The chemical problem at this site was how to cover exposed aromatic and aliphatic side chains, spread over strands and loops, while accommodating the acidic and polar groups among them. Burying a greasy patch generally pays, but taking water away from a charge without supplying a partner is costly. The target was a HypC/HybG/HupF family hydrogenase formation chaperone from Thermodesulfobacteriaceae, and the design was a 70-residue minibinder. All structures and binding outcomes here were computed, not measured.

Target sequence: MCLAYPYQILEITGPFTAKATVDGVSKEIYISLIGEPLRPGDWVLVHVDFAIQKIDEKTALETLKAYYEIFSKQYI

Starting binder: SMEDRRKADALFPEIYRLKREIAEEQGDHFDASLITRQLQVLERELANGRPAAEMLRELKKLLKVVRARQ

This is the structural model for those sequences.
């Protein structure tokens, strides 16, 4: 099972899509499943190229910090 | 256009077929329900009169994502 990972919206690119980024990695994702408007700067959780939940910035940064800590320990 | 509509209509069953094949092969690693929900959105929007050329472009994007998972 792939982890849901936080991405920040950079740009709305179509009626169902947006460009999103985290840690210098950008990709186009589907945003049609989010039940509210999204704008550049908003954060979402992404799973299999789909935004599945809008999250606030505090939650996004805390999630990333937790993932960084886990991945760093695994590389040591 | 009428050609764009015909092409779009043909892509729905192809994407459903690929989704089912991948779900059978990958099980828990492929969340087929997300693909199905996106297909349902596109079906509804096409039925509601969104331009066929736009819908064809969106279906091709989804097809690319599904094929990358094979």
């Amino acid at each position: 099972m792939c982890l849901a990972y936080p991405y920040q919206i950079l740009e709305i690119t179509g009626p169902f899509t947006a460009k999103a980024t985290v840690d210098g990695v950008s990709k186009e994702i589907y945003i049609s499943l989010i039940g509210e408007p999204l704008r550049p700067g908003d954060w979402v959780l992404v799973h299999v190229d789909f935004a599945i939940q809008k999250i606030d910035e505090k939650t996004a940064l805390e999630t990333l910090k937790a993932y960084y800590e886990i991945f760093s320990k695994q590389y040591i | 256009s009428m050609e764009d509509r015909r092409k779009a209509d043909a892509l729905f069953p192809e994407i459903y077929r690929l989704k089912r094949e991948i779900a059978e092969e990958q099980g828990d690693h492929f969340d087929a329900s997300l693909i199905t929900r996106q297909l349902q959105v596109l079906e509804r929007e096409l039925a509601n009169g969104r331009p066929a050329a736009e819908m064809l472009r969106e279906l091709k994007k989804l097809l690319k994502v599904v094929r990358a998972r094979q």

Each variant was built on and compared with the reference, meaning the best design so far. The first reference was the starting binder, which could not be placed reliably on the target.

## Variant 1: position 28

Modelled with the target, the variant with D to S at position 28 seemed a weaker binder. The swap removed a charge from a binder loop, but neither version had a trustworthy pose, so contacts could not explain the result.

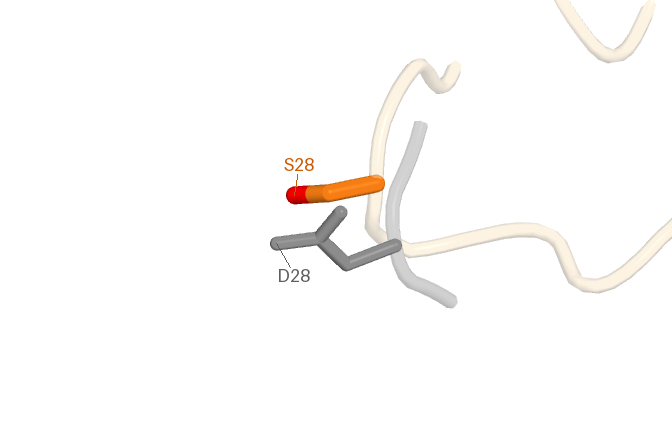
D to S at position 28, with the old binder laid onto the new pose, the old side chain gray and the new one orange; target residues, otherwise blue, are too distant to appear. Each close-up shows one of several predicted models, with close polar atoms joined by dashes; the description keeps to bonds found in a majority of the models.

## Variant 2: position 31

The predicted verdict on D to L at position 31 was greatly improved binding. The binder now took a well-defined pose, with L31 on helix 2 resting against target V48 and F50. Leucine probably suited this nonpolar patch, where aspartate would have been expensive to bury. This variant became the reference.

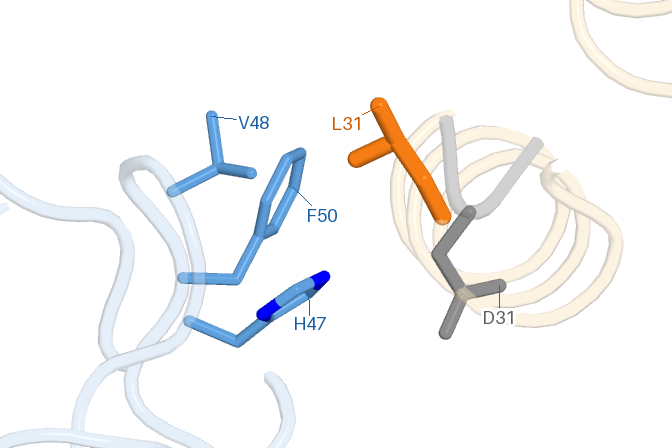
D to L at position 31, beside target H47, V48 and F50.

## Variant 3: positions 34 and 41

With L to Y at position 34 and V to L at position 41, the computed advantage went heavily to the reference. Both helix 2 positions kept their target neighbours: L33, H47, F50 and I52 for the first, F16 for the second. However, binder F30 lost target H47 and I52, and binder Q38 lost target F50. Added bulk may have disturbed the helix's fit, though this pair alone could not show which swap was responsible.

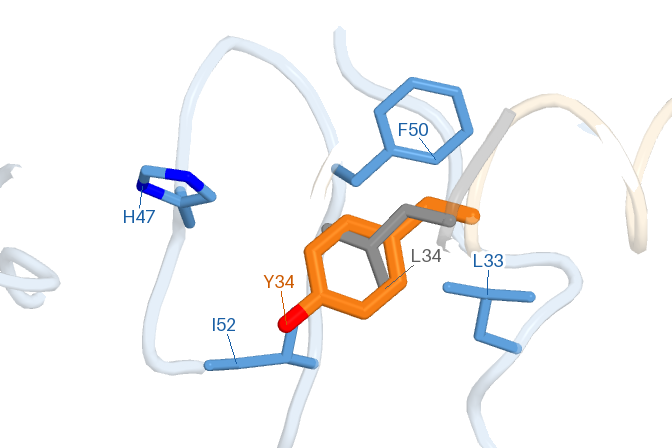
L to Y at position 34, among target L33, H47, F50 and I52.

## Variant 4: position 34

Under L to K at position 34, interaction with the target was predicted to be strongly disfavoured. Leucine had nestled among target L33, H47, F50 and I52, whereas the lysine variant found no convincing placement. The likely cause was a charge entering a largely hydrophobic cluster.

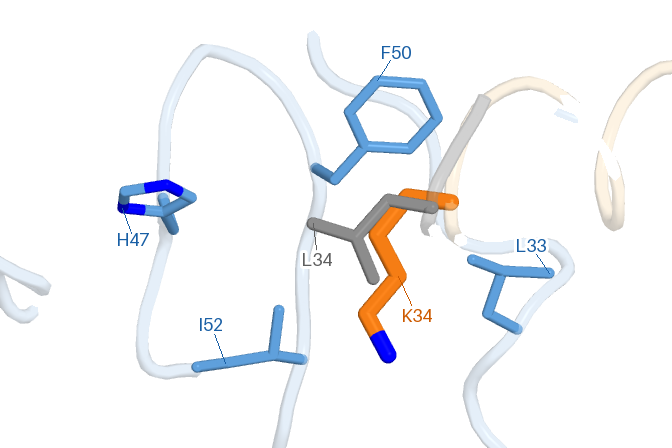
L to K at position 34, with target L33, H47, F50 and I52.

## Variant 5: position 58

E to W at position 58 was predicted to reduce affinity relative to the reference. On helix 3, glutamate had touched only target F16. Tryptophan spread across target G14, P15, F16 and T17 and made a backbone hydrogen bond to target Y30, while binder K61 gained contacts with target T17 and E28. These gains did not explain the decline, a reminder that a wider footprint need not be a better one.

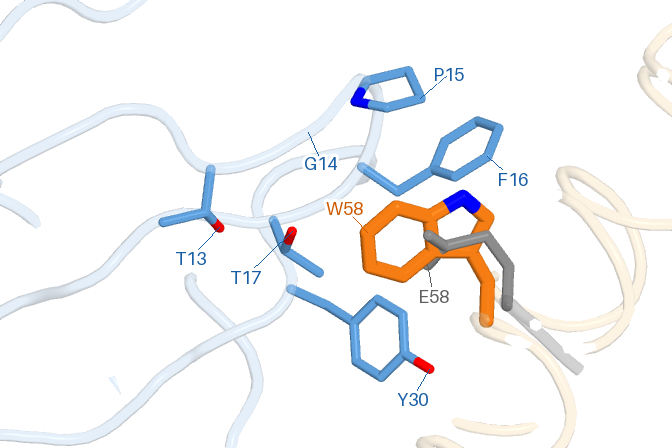
E to W at position 58, near target G14, P15, F16, T17 and Y30.

## Variant 6: positions 50 and 69

The variant with R to M at position 50 and R to Q at position 69 looked like a stronger binder in the modelled complex. Position 50, in a loop, still met target F16, and position 69, on helix 3, still met target V48; binder L34 lost touch with target H47. Neutral side chains may have suited those nonpolar partners better than arginines, but neither swap could be credited separately. Both were carried into the new reference.

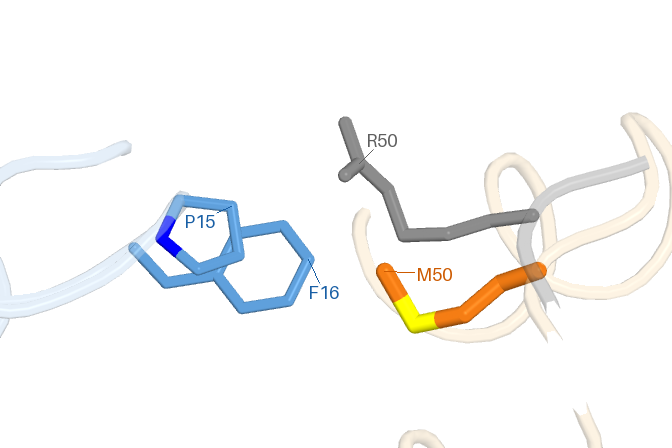
R to M at position 50, beside target P15 and F16.

## Variant 7: position 37

For R to I at position 37, the computed verdict was sharply reduced binding. Either side chain reached target L33 from helix 2, but binder Q38 lost its contact with target F50. Perhaps arginine's flexible stem covered the leucine in a way that a short, branched side chain could not.

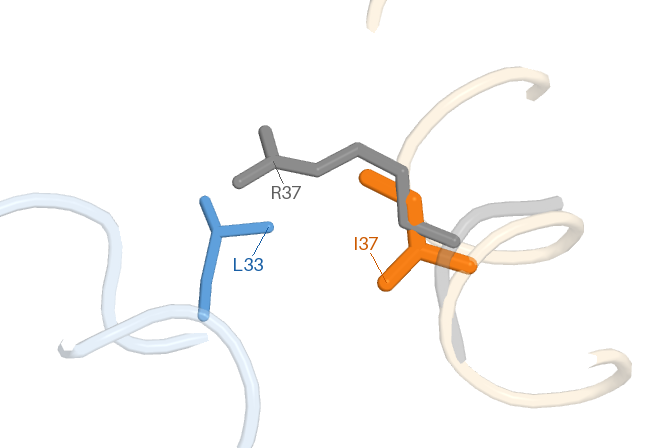
R to I at position 37, next to target L33.

## Variant 8: position 34

L to Y at position 34, this time alone, left the reference far ahead in predicted binding. Tyrosine kept leucine's contacts with target L33, F50 and I52 and added target H47, which also gained a hydrogen bond from binder D28. Yet binder F30 again lost target H47 and I52, and binder Q38 lost target F50. Tyrosine was thus enough to reproduce the losses of variant 3, probably by crowding its neighbours.

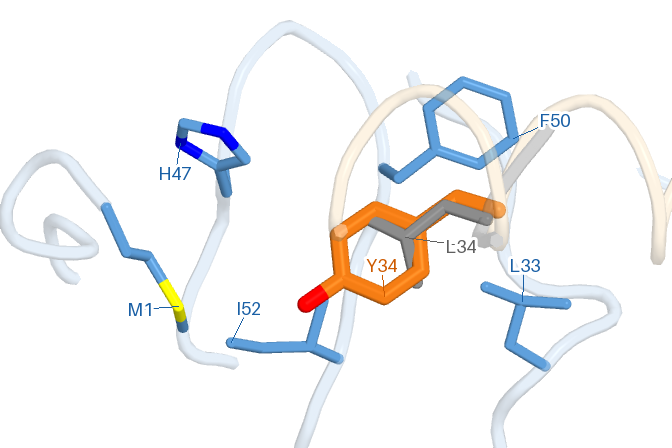
L to Y at position 34, with target M1, L33, H47, F50 and I52.

## Variant 9: position 34

With L to F at position 34, binding was expected to be much less favourable. Phenylalanine met the same target residues as tyrosine, and binder D28 again bonded to target H47. Binder F30 once more came away from target H47 and I52, suggesting that the ring itself fitted poorly, with or without a hydroxyl.

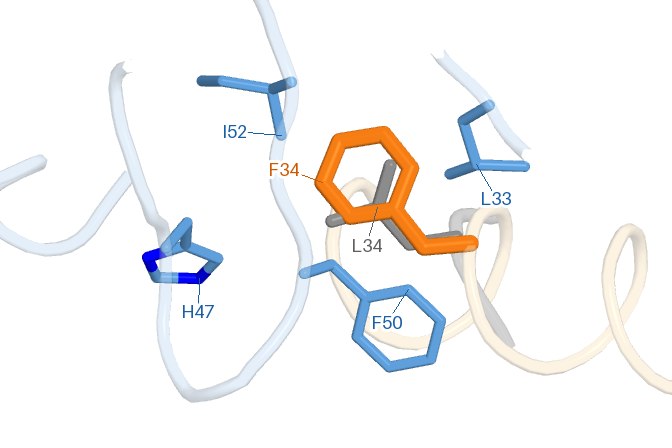
L to F at position 34, among target L33, H47, F50 and I52.

## Variant 10: positions 41 and 54

V to M at position 41, together with E to F at position 54, was predicted to lower affinity. Methionine retained valine's contact with target F16. On helix 3, glutamate had only grazed target P15, while phenylalanine lay against both P15 and F16. The contacts offered no clear cause, and the two effects could not be separated.

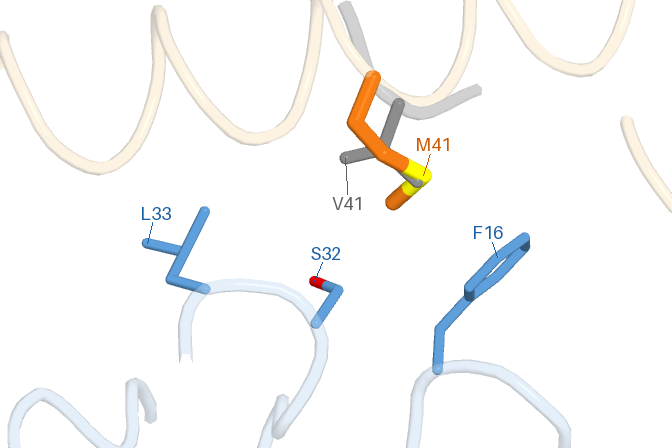
V to M at position 41, near target F16, S32 and L33.

## Variant 11: position 62

As modelled, L to R at position 62 gave a seemingly much weaker binder. This helix 3 leucine had leaned on target Y30 and hydrogen-bonded to it through the backbone. With arginine no reliable pose emerged, plausibly because a long, charged side chain could not replace that compact nonpolar contact.

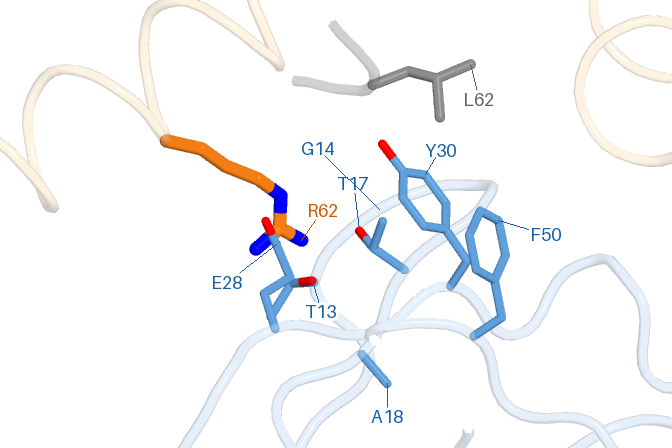
L to R at position 62, laid onto the earlier design's pose, with target residues including T17, E28, Y30 and F50.

## Variant 12: position 61

The predicted verdict on K to Y at position 61 was reduced binding. Lysine on helix 3 had formed a salt bridge with target E28. Tyrosine instead lay against target E28 and Y30, and binder V65 lost target D49. Aromatic contact apparently did not repay the missing charge pair.

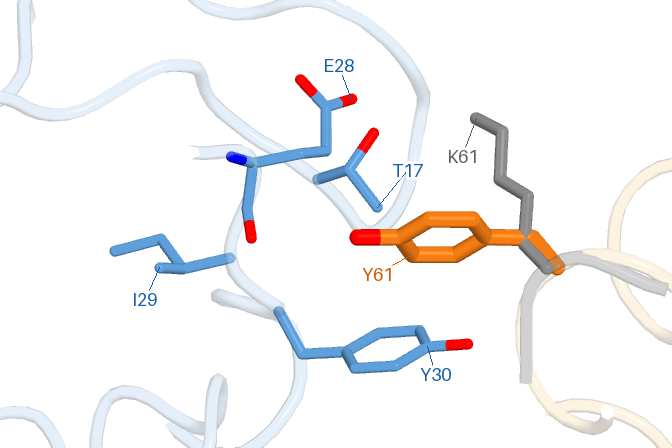
K to Y at position 61, beside target T17, E28, I29 and Y30.

## Variant 13: positions 31 and 38

Against L to F at position 31 plus Q to R at position 38, the reference held a large computed advantage. Binder L31 had covered target V48 and F50, while Q38, also on helix 2, had touched target Y30 and F50 and hydrogen-bonded to target S32. The variant had no dependable pose. The larger ring, the new charge or both could have been responsible.

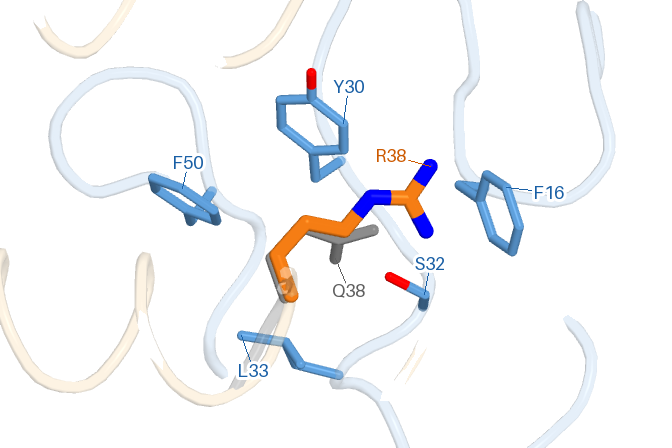
Q to R at position 38, laid onto the earlier design's pose, with target F16, Y30, S32, L33 and F50.

## Variant 14: position 65

Under V to Y at position 65, predicted binding was essentially unaffected. Valine on helix 3 had contacted target D49, and tyrosine also reached target Y30 and F50. Binder E58 gained target P15, while binder Q69 lost target V48. Gains and losses may have cancelled, and the swap was not kept.

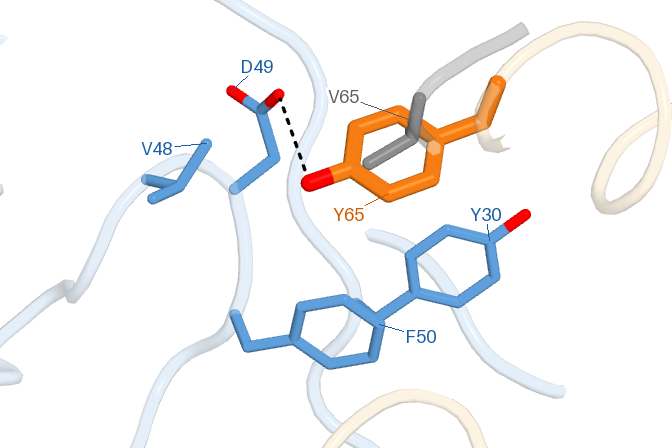
V to Y at position 65, near target Y30, V48, D49 and F50.

## Variant 15: positions 30 and 50

F to V at position 30 with M to R at position 50 was predicted to weaken affinity. Valine on helix 2 kept target M1 and H47 but fell short of I52. Arginine touched target P15 as well as F16, and binder L34 regained target H47. Either the shorter reach or the restored charge might have accounted for the drop.

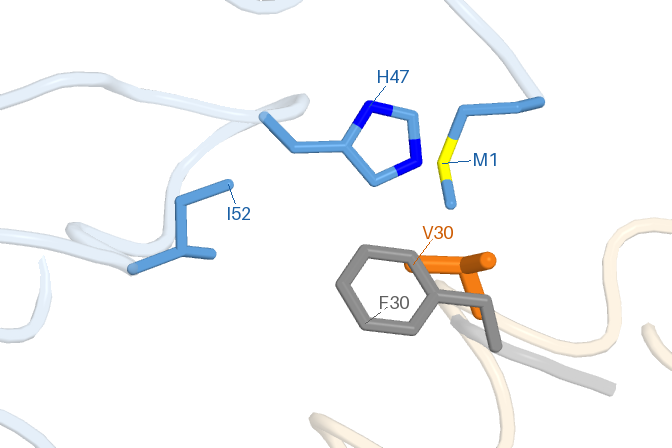
F to V at position 30, with target M1, H47 and I52.

## Variant 16: position 42

The variant with L to M at position 42 appeared to bind more strongly in the model. Both side chains met target F16 from helix 2, but new contacts formed nearby: binder V41 with target S32, binder M50 with target P15, and binder M55 with target F16. Flexible, unbranched methionine may have let its neighbours settle closer. This became the reference.

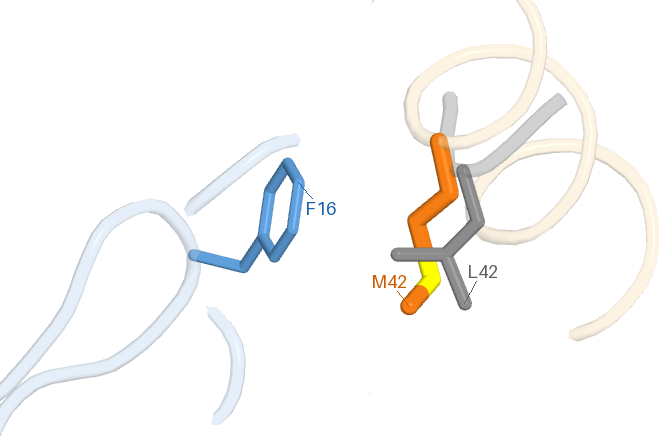
L to M at position 42, beside target F16.

## Variant 17: position 61

For K to I at position 61, the computed verdict was weaker binding. In this reference, lysine had both a salt bridge to target E28 and a hydrogen bond to target T17, whereas isoleucine merely brushed target Y30. As with tyrosine, losing the charged amine was the likely cost.

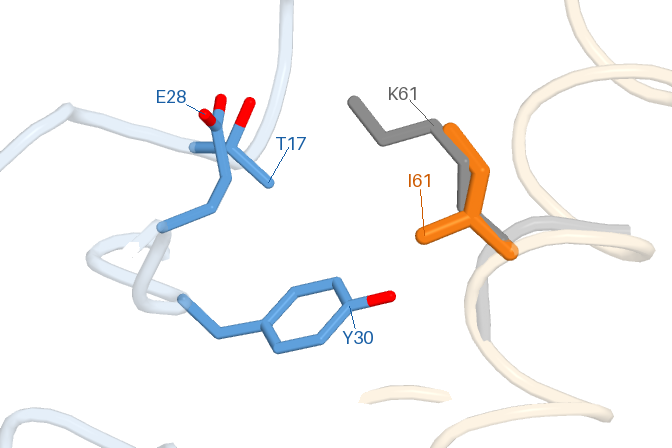
K to I at position 61, near target T17, E28 and Y30.

## What the predictions favoured

Variant 16 was the best overall, with a confidently modelled interface and far better predicted binding than the start. It carried D to L at position 31, L to M at position 42, R to M at position 50 and R to Q at position 69.

Final binder: SMEDRRKADALFPEIYRLKREIAEEQGDHFLASLITRQLQVMERELANGMPAAEMLRELKKLLKVVRAQQ

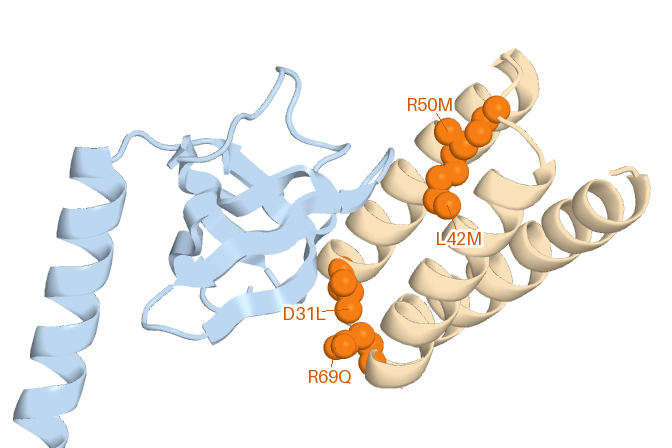
The whole final complex, with the target pale blue, the binder pale orange and side chains that differ from the start as orange spheres.

On helix 2, the predictions favoured closely fitted hydrophobic side chains: leucine at 31 against target V48 and F50, and leucine at 34 against target L33, F50 and I52. Arginine was preferred to isoleucine at 37. Binder F30, reaching target I52, and binder Q38, bonding to target S32, completed this face, although neither was swapped alone.

Around target F16, they favoured methionine at 42, accompanied by binder V41, M50, M55 and E58, with the neutral pair at 50 and 69 preferred to arginines. Helix 3 did best with lysine at 61 for target E28 and leucine at 62 for target Y30, while 65 accepted valine or tyrosine.

The predictions argued against aspartate at 31, positive charge at 34 or 62, aromatic rings at 34, tryptophan at 58 and giving up the salt bridge at 61.